# Reshaping a nanobody against a Deinococcus DUF559 protein

The surface covered by this nanobody was a patch of helix, strand and loop on a DUF559 domain-containing protein from Deinococcus. It offered a histidine, a methionine and aromatic rings, with acidic side chains and accessible loop backbone nearby. All structures and outcomes here were computed rather than measured, and real binding may differ.

Target, possibly one domain of the protein: MTPEEALLWRHLRGKKLGVSFRRQEPMGRYVADFVCYEQSLVIELDGSQHLNSEADRQRDADMAEHGFETLRFWNHEIRNNLSGVLERIQQTLEARGEL

Starting nanobody: EVQLVESGGGLVQPGRSLTLSCAASGFTFSEYRMGWYRQAPGKQRELVAAIFERFPLYADSVKGRFTISRDNAKNSIYLQMNSLRPEDTALYYCAAIRFATWTDYWGQGTQVTVSS

The two are predicted to dock like this:
Amino acid sequence: MTPEEALLWRHLRGKKLGVSFRRQEPMGRYVADFVCYEQSLVIELDGSQHLNSEADRQRDADMAEHGFETLRFWNHEIRNNLSGVLERIQQTLEARGEL
Amino acid sequence: EVQLVESGGGLVQPGRSLTLSCAASGFTFSEYRMGWYRQAPGKQRELVAAIFERFPLYADSVKGRFTISRDNAKNSIYLQMNSLRPEDTALYYCAAIRFATWTDYWGQGTQVTVSS
């Protein structure tokens, strides 16, 4: 587990945001960095700066077929703007849990 | 043998209600995320509602109108569809998915038609 994953996990574990997350979760041929099954949310941390990778698009589409939204964060966002990352995660969880 | 058997479809007028049921067998029901999908002619199949444990998820187009529920003792899920609209017309499928293995099972579907 990368330092950035460990840092984020400290804020996700133990239902600190009101829902359960799992880390390094096998999901068929994929391994999710973090997943919340309760709100169908996947979180991926990325050390590269590339966007719109075809593999990432296919993974996100496979997840989306079953109702999962994927949030992606760069490792530098975790290091340099953790509060912003957590706010975005929290807003996403709230929107998915609303009527 | 895995079976998912949908029932409760039919022809209803706009604004009316309908309840779909899905009875499941042949797998450990409590381990699966259960859901309803629908497919209208010429369109791609889309998620309508899903339930993992006690936590439902809904498509935006049905929020506030449809309610999914789960009864583990009867190995069944239900979809209460209120305020039905013509655009809800579709073949509705029950699905069971275990994400650890990406194993999915699908029923044969039950037709819902909303028309004057």
């Amino acid at each position: 587990m990368t330092p950035e994953e460990a840092l984020l996990w400290r804020h996700l574990r133990g239902k600190k945001l009101g829902v359960s997350f799992r880390r390094q979760e096998p999901m068929g041929r994929y391994v999710a960095d973090f997943v919340c099954y309760e709100q169908s949310l996947v979180i991926e941390l990325d050390g590269s700066q590339h966007l719109n990778s075809e593999a990432d698009r296919q993974r996100d589409a496979d997840m989306a077929e079953h109702g999962f939204e994927t949030l992606r964060f760069w490792n530098h966002e975790i290091r340099n703007n953790l509060s912003g990352v957590l706010e975005r995660i929290q807003q996403t969880l709230e929107a998915r849990g609303e009527l | 043998e895995v079976q998912l058997v949908e029932s409760g479809g039919g022809l209803v007028q706009p604004g009316r209600s309908l309840t779909l049921s899905c009875a499941a067998s042949g797998f450990t029901f409590s381990e699966y995320r259960m859901g309803w999908y629908r497919q209208a002619p010429g369109k791609q199949r889309e998620l309508v509602a899903a339930i993992f444990e006690r936590f439902p998820l809904y498509a935006d187009s049905v929020k506030g109108r449809f309610t999914i529920s789960r009864d583990n003792a009867k190995n069944s899920i239900y979809l209460q569809m209120n305020s039905l609209r013509p655009e809800d017309t579709a073949l509705y499928y029950c699905a069971a998915i275990r994400f650890a293995t990406w194993t999915d099972y699908w029923g044969q579907g039950t037709q819902v038609t909303v028309s004057s």

Numbering is sequential along each chain and follows no antibody scheme.

In the starting model, target His66 was surrounded by the binder's Arg33 from CDR1, Tyr37 from the framework, and Ile97, Phe99 and Trp102 from CDR3. In CDR2, Phe52, Phe55 and Leu57 lay against target Tyr37, Glu38 and Gly67, respectively, while framework Lys63 touched target Leu99. Each design was made from, and compared with, the best binder so far, called the template.

## 1. Arg33 to Thr and Thr101 to Gln

Changing Arg33 to Thr and Thr101 to Gln gave a large predicted loss. Arg33 had rested on target His66 and hydrogen-bonded to its backbone, whereas Thr101 had only grazed target Gly28. Threonine was probably too short to replace the arginine, but the complex could not be modelled reliably, and the two effects were not separated.

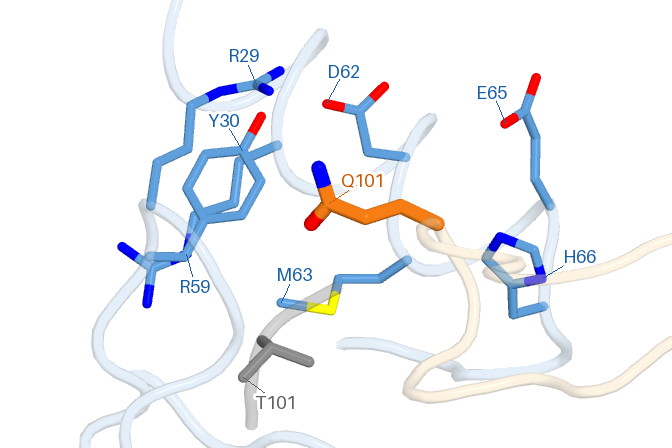
Thr101 to Gln laid onto the template's pose, with the old side chain gray, the new one orange and target residues, including Asp62 and His66, blue. Throughout, dashed lines are the polar contacts of just the one model drawn; the discussion ignores those that don't recur across predictions.

## 2. Ile97 to Asp and Phe99 to Asn

Ile97 to Asp with Phe99 to Asn was predicted to be severely damaging. Both original residues had touched target His66, and Phe99 also met target Met27, Tyr37 and Phe68. No dependable placement emerged, but small polar groups would presumably cover this largely nonpolar patch poorly.

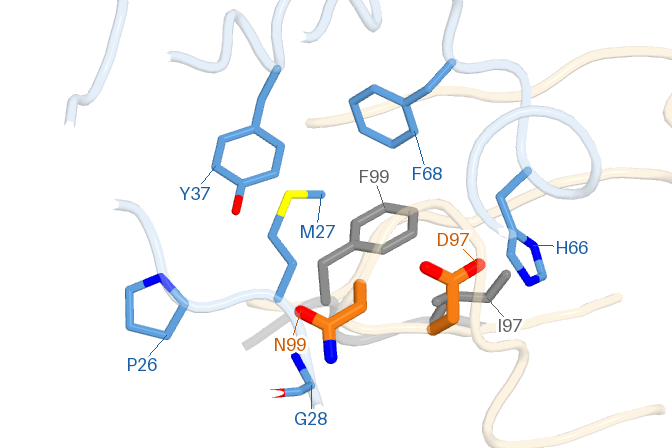
Ile97 to Asp and Phe99 to Asn on the template's pose, near target Met27, Tyr37, His66 and Phe68.

## 3. Phe55 to Tyr

Phe55 to Tyr brought a predicted loss. Either ring lay against target Glu38, and the added hydroxyl found no new partner, so the contacts left the decline unexplained.

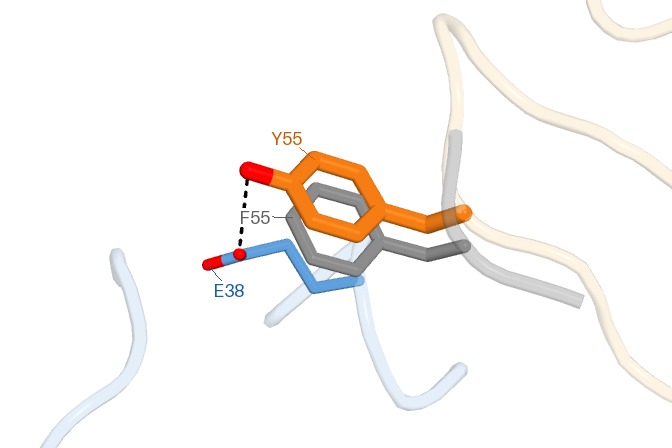
Phe55 to Tyr beside target Glu38.

## 4. Asp104 to Gly

Asp104 to Gly, in CDR3, was predicted to be advantageous, and this design became the template. The aspartate had only brushed target His66, and glycine made no lasting contact. Removing a negative charge near an acidic surface may have helped, as may glycine's backbone freedom. The one new encounter, binder Glu53 approaching the like-charged target Glu38, offered no explanation.

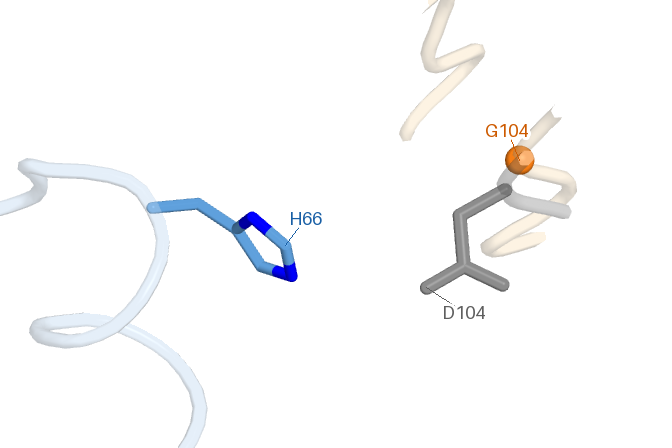
Asp104 to Gly near target His66.

## 5. Trp102 to Leu

A large predicted loss followed from Trp102 to Leu. The broad indole had spanned target Met27, Asp62, Met63 and His66. Leucine kept Met27 and His66 and reached target Gly28, but gave up the other two, while binder Tyr37 and Phe99 stopped packing against the histidine. Tryptophan seemed both to cover the helix and to steady its neighbours.

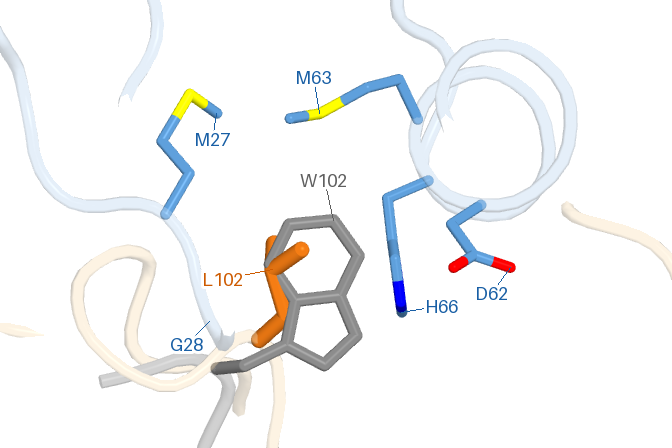
Trp102 to Leu with target Met27, Asp62, Met63 and His66.

## 6. Phe99 to Leu and Ala100 to Ser

Together, Phe99 to Leu and Ala100 to Ser were predicted to be strongly damaging. Both positions kept their backbone hydrogen bonds to target Gly28, but of the ring's four partners leucine retained only target Tyr37. Binder Arg33 and Tyr37 also lost contacts with target His66. A new salt bridge from binder Glu53 to target Arg22 apparently could not compensate.

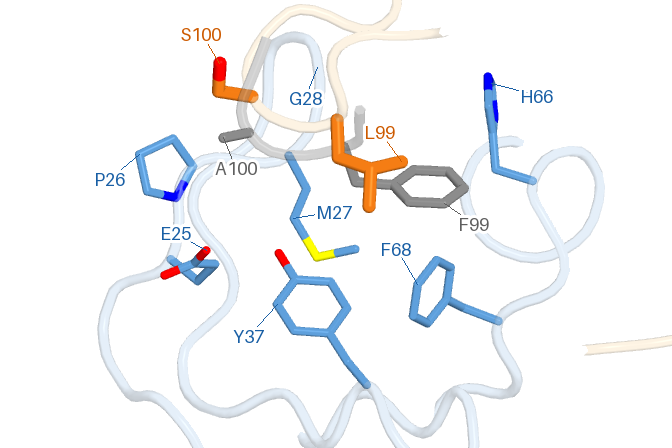
Phe99 to Leu and Ala100 to Ser near target Met27, Gly28, Tyr37 and His66.

## 7. Phe99 to Gln and Thr101 to Ser

Pairing Phe99 to Gln with Thr101 to Ser produced a large predicted loss. Glutamine touched only target Tyr37 and lost the backbone bond to target Gly28, while binder Tyr37 released target His66. Serine, like threonine, merely skimmed Gly28, making the missing ring the likelier, though unproven, cause.

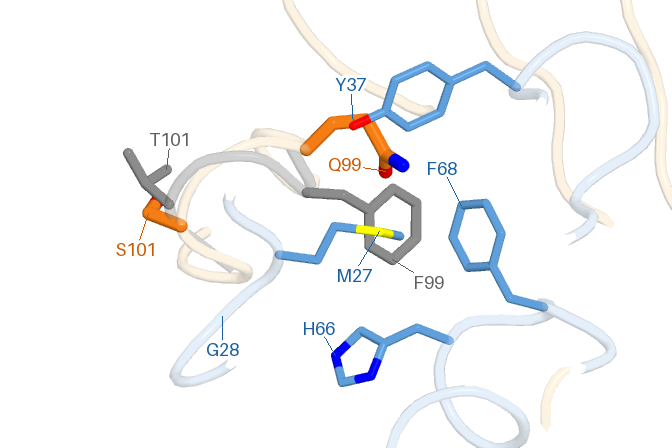
Phe99 to Gln and Thr101 to Ser with target Gly28, Tyr37 and His66.

## 8. Phe99 to Tyr

Phe99 to Tyr, on its own, was predicted to be severely damaging. The binder could no longer be placed with confidence. Phenylalanine had nestled among four target side chains, where an extra hydroxyl may have lacked either room or a hydrogen-bonding partner.

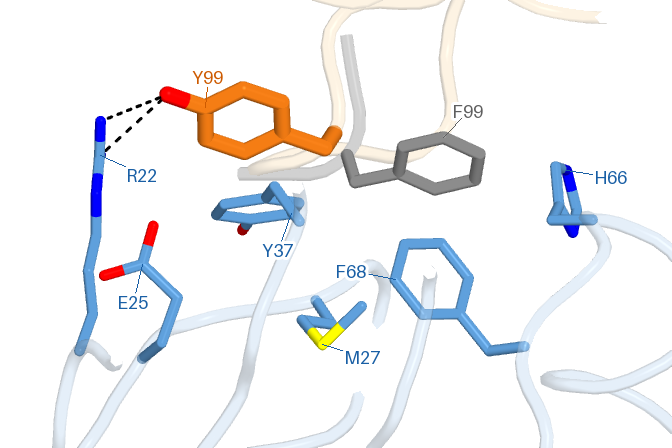
Phe99 to Tyr among target Met27, Tyr37, His66 and Phe68.

## 9. Leu57 to Arg and Phe99 to Tyr

Combining Leu57 to Arg with Phe99 to Tyr gave a large predicted loss. Leucine had covered target Gly67, but the new contacts were too uncertain to read. Since Tyr99 alone had fared very badly, little could be learned about the arginine.

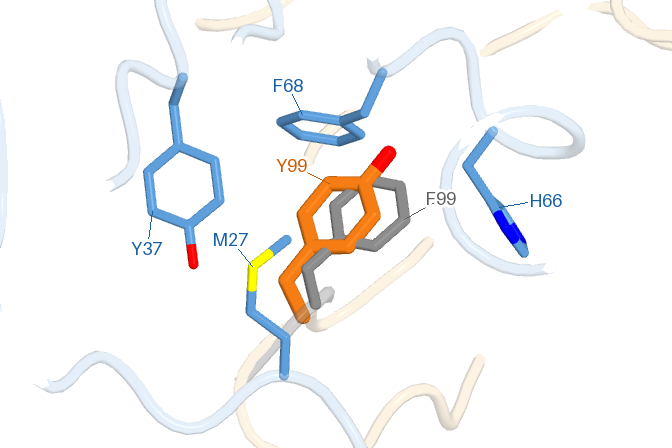
Phe99 to Tyr with target Met27, Tyr37, His66 and Phe68.

## 10. Arg33 to Glu and Phe55 to Leu

The design carrying Arg33 to Glu and Phe55 to Leu suffered a heavy predicted loss. It yielded no trustworthy pose. Glutamate cannot donate arginine's hydrogen bond to the backbone of target His66, and leucine offers target Glu38 less surface than a ring, so either could have contributed.

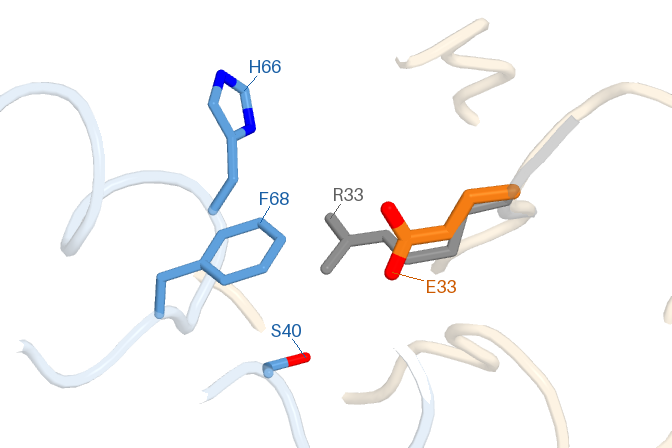
Arg33 to Glu laid onto the template's pose, near target Ser40, His66 and Phe68.

## 11. Ile97 to Phe and Trp102 to Phe

Ile97 to Phe with Trp102 to Phe was predicted to be highly damaging. Both positions had bordered target His66, and enlarging one while shrinking the other may have spoiled the fit. The modelled arrangement was too doubtful to confirm this.

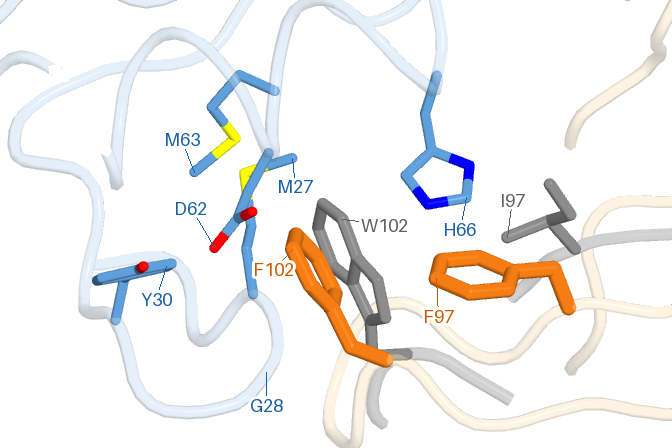
Ile97 to Phe and Trp102 to Phe near target Met27, Asp62, Met63 and His66.

## 12. Phe55 to Tyr and Phe99 to Ile

Phe55 to Tyr and Phe99 to Ile together caused a large predicted loss. Tyr55 added a contact with target Tyr37, and binder Glu53 paired with target Arg22. However, isoleucine missed target His66 and Phe68, and binder Tyr37 also left the histidine. Tyr55 alone had cost less in the starting binder, suggesting that the branched chain was a poor replacement for a flat ring.

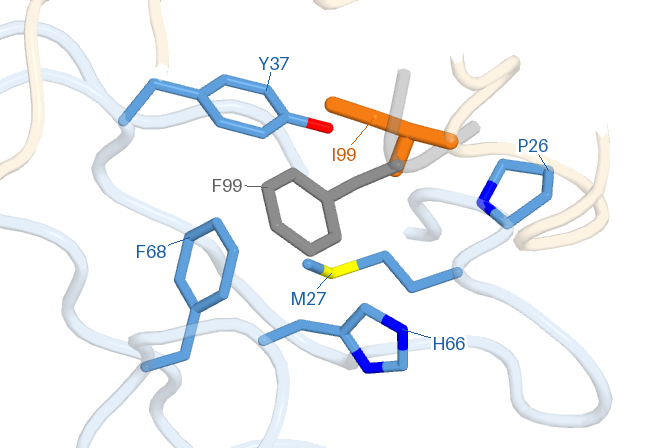
Phe99 to Ile among target Met27, Tyr37, His66 and Phe68.

## 13. Leu57 to Asn

The substitution Leu57 to Asn was predicted to be damaging. It traded packing against target Gly67 for a hydrogen bond to target Arg96. Such bonds compete with water, and this one may have been worth less than the nonpolar cover it replaced.

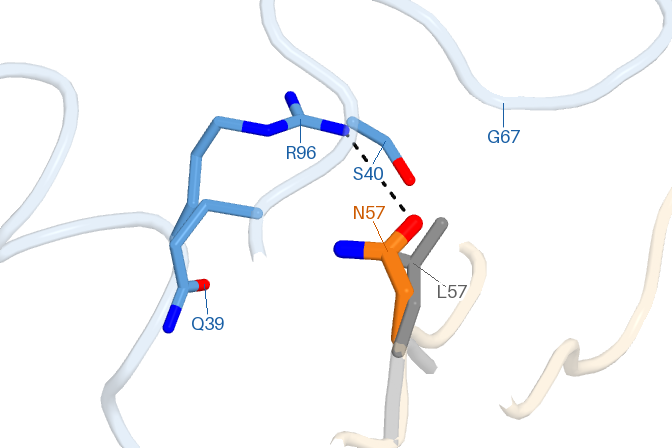
Leu57 to Asn with target Gly67 and Arg96.

## 14. Phe99 to Trp

With Phe99 to Trp came a large predicted loss. No convincing complex was obtained. The indole was plausibly too bulky for the space phenylalanine had filled, consistent with the result for tyrosine.

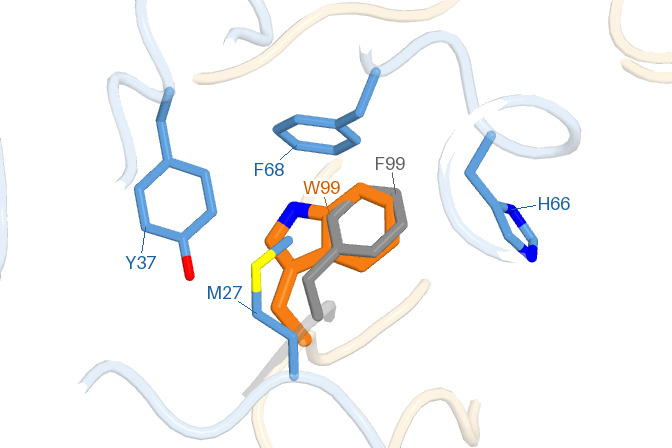
Phe99 to Trp amid target Met27, Tyr37, His66 and Phe68.

## 15. Leu57 to Tyr

Changing Leu57 to Tyr led to a predicted loss. Tyrosine still rested on target Gly67, so the contacts gave no clear reason; leucine's compact shape may simply have fitted better.

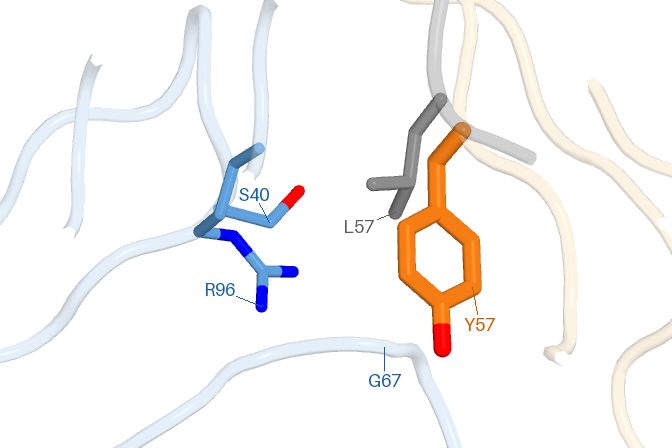
Leu57 to Tyr near target Ser40, Gly67 and Arg96.

## 16. Phe52 to Tyr and Ala100 to Ser

Phe52 to Tyr with Ala100 to Ser gave a predicted gain, and both joined Gly104 in the template. Tyr52 kept the contact with target Tyr37 and extended to target Glu38. Ser100 preserved alanine's backbone bond to target Gly28. The added hydroxyls may have suited partly exposed positions, but neither substitution could be credited alone.

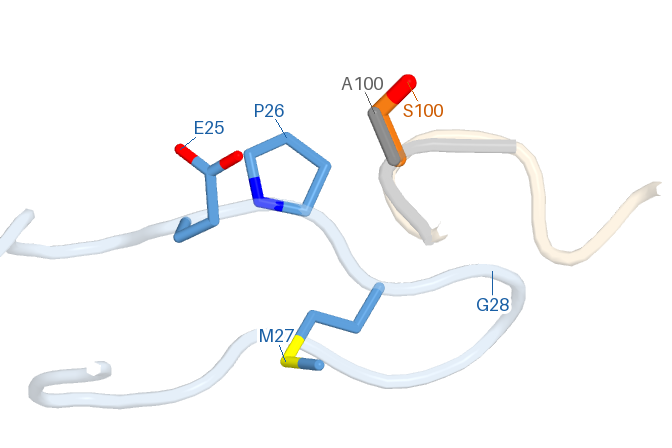
Ala100 to Ser beside target Glu25, Pro26, Met27 and Gly28.

## 17. Tyr52 to Phe and Phe55 to Tyr

Returning Tyr52 to Phe while changing Phe55 to Tyr was predicted to be damaging. Position 52 still touched target Tyr37 and Glu38, and position 55 still touched Glu38. These unchanged contacts did not explain the result, although it agreed with the earlier cost of Tyr55.

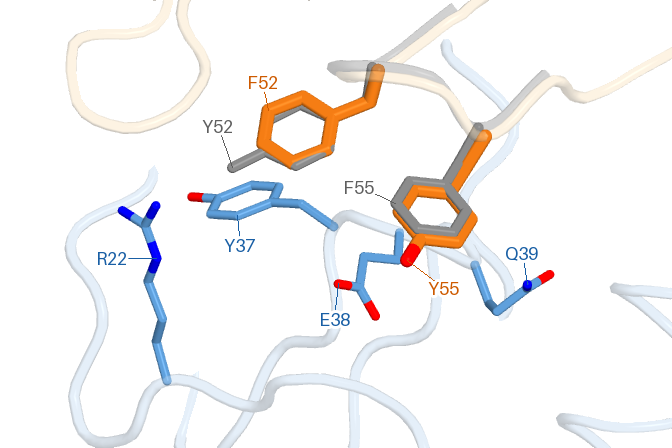
Tyr52 to Phe and Phe55 to Tyr near target Tyr37 and Glu38.

## 18. Phe55 to Glu

Phe55 to Glu resulted in a large predicted loss. The side chain stayed against target Glu38, but a carboxylate now stood in place of a neutral ring, probably bringing charge repulsion.

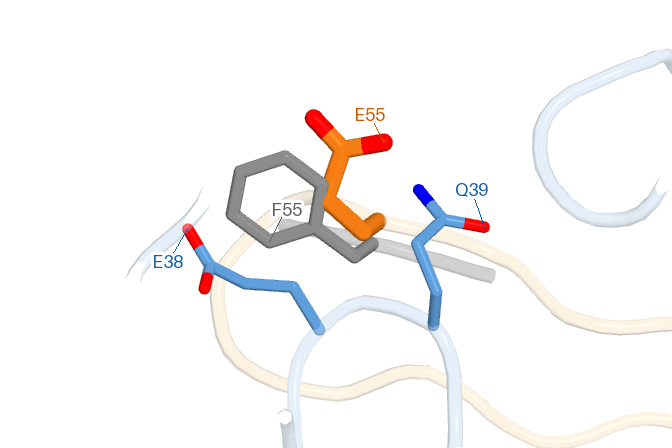
Phe55 to Glu beside target Glu38 and Gln39.

## What this target wants from a binder

The best was design 16, carrying Phe52 to Tyr, Ala100 to Ser and Asp104 to Gly. It showed a large predicted gain over the start, with a confidently modelled interface.

Final nanobody: EVQLVESGGGLVQPGRSLTLSCAASGFTFSEYRMGWYRQAPGKQRELVAAIYERFPLYADSVKGRFTISRDNAKNSIYLQMNSLRPEDTALYYCAAIRFSTWTGYWGQGTQVTVSS

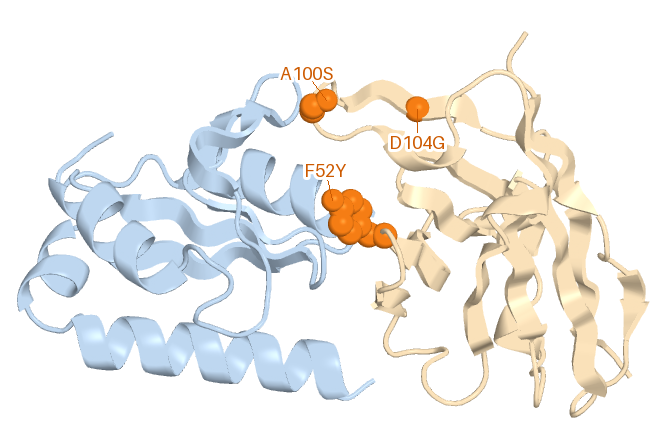
The final complex, with the target pale blue, the binder pale orange and the changed side chains as orange spheres.

The predictions favored enclosing target His66 with the binder's Arg33, Tyr37, Ile97, Phe99 and Trp102, while the CDR3 backbone bonded to target Gly28. The clearest preferences were a plain phenyl ring at binder position 99 and a broad indole at 102. A long hydrogen-bond donor at 33 and an aliphatic chain at 97 also seemed preferred, though both were changed only in pairs, and binder Tyr37 was never varied. In CDR2, the nonpolar Phe55 and Leu57 fared best.

Predicted gains came around this core, from glycine at binder position 104 and from tyrosine at 52 together with serine at 100. The models argued against resizing the CDR3 aromatics, making the core more polar, or placing an acid at position 55 against target Glu38.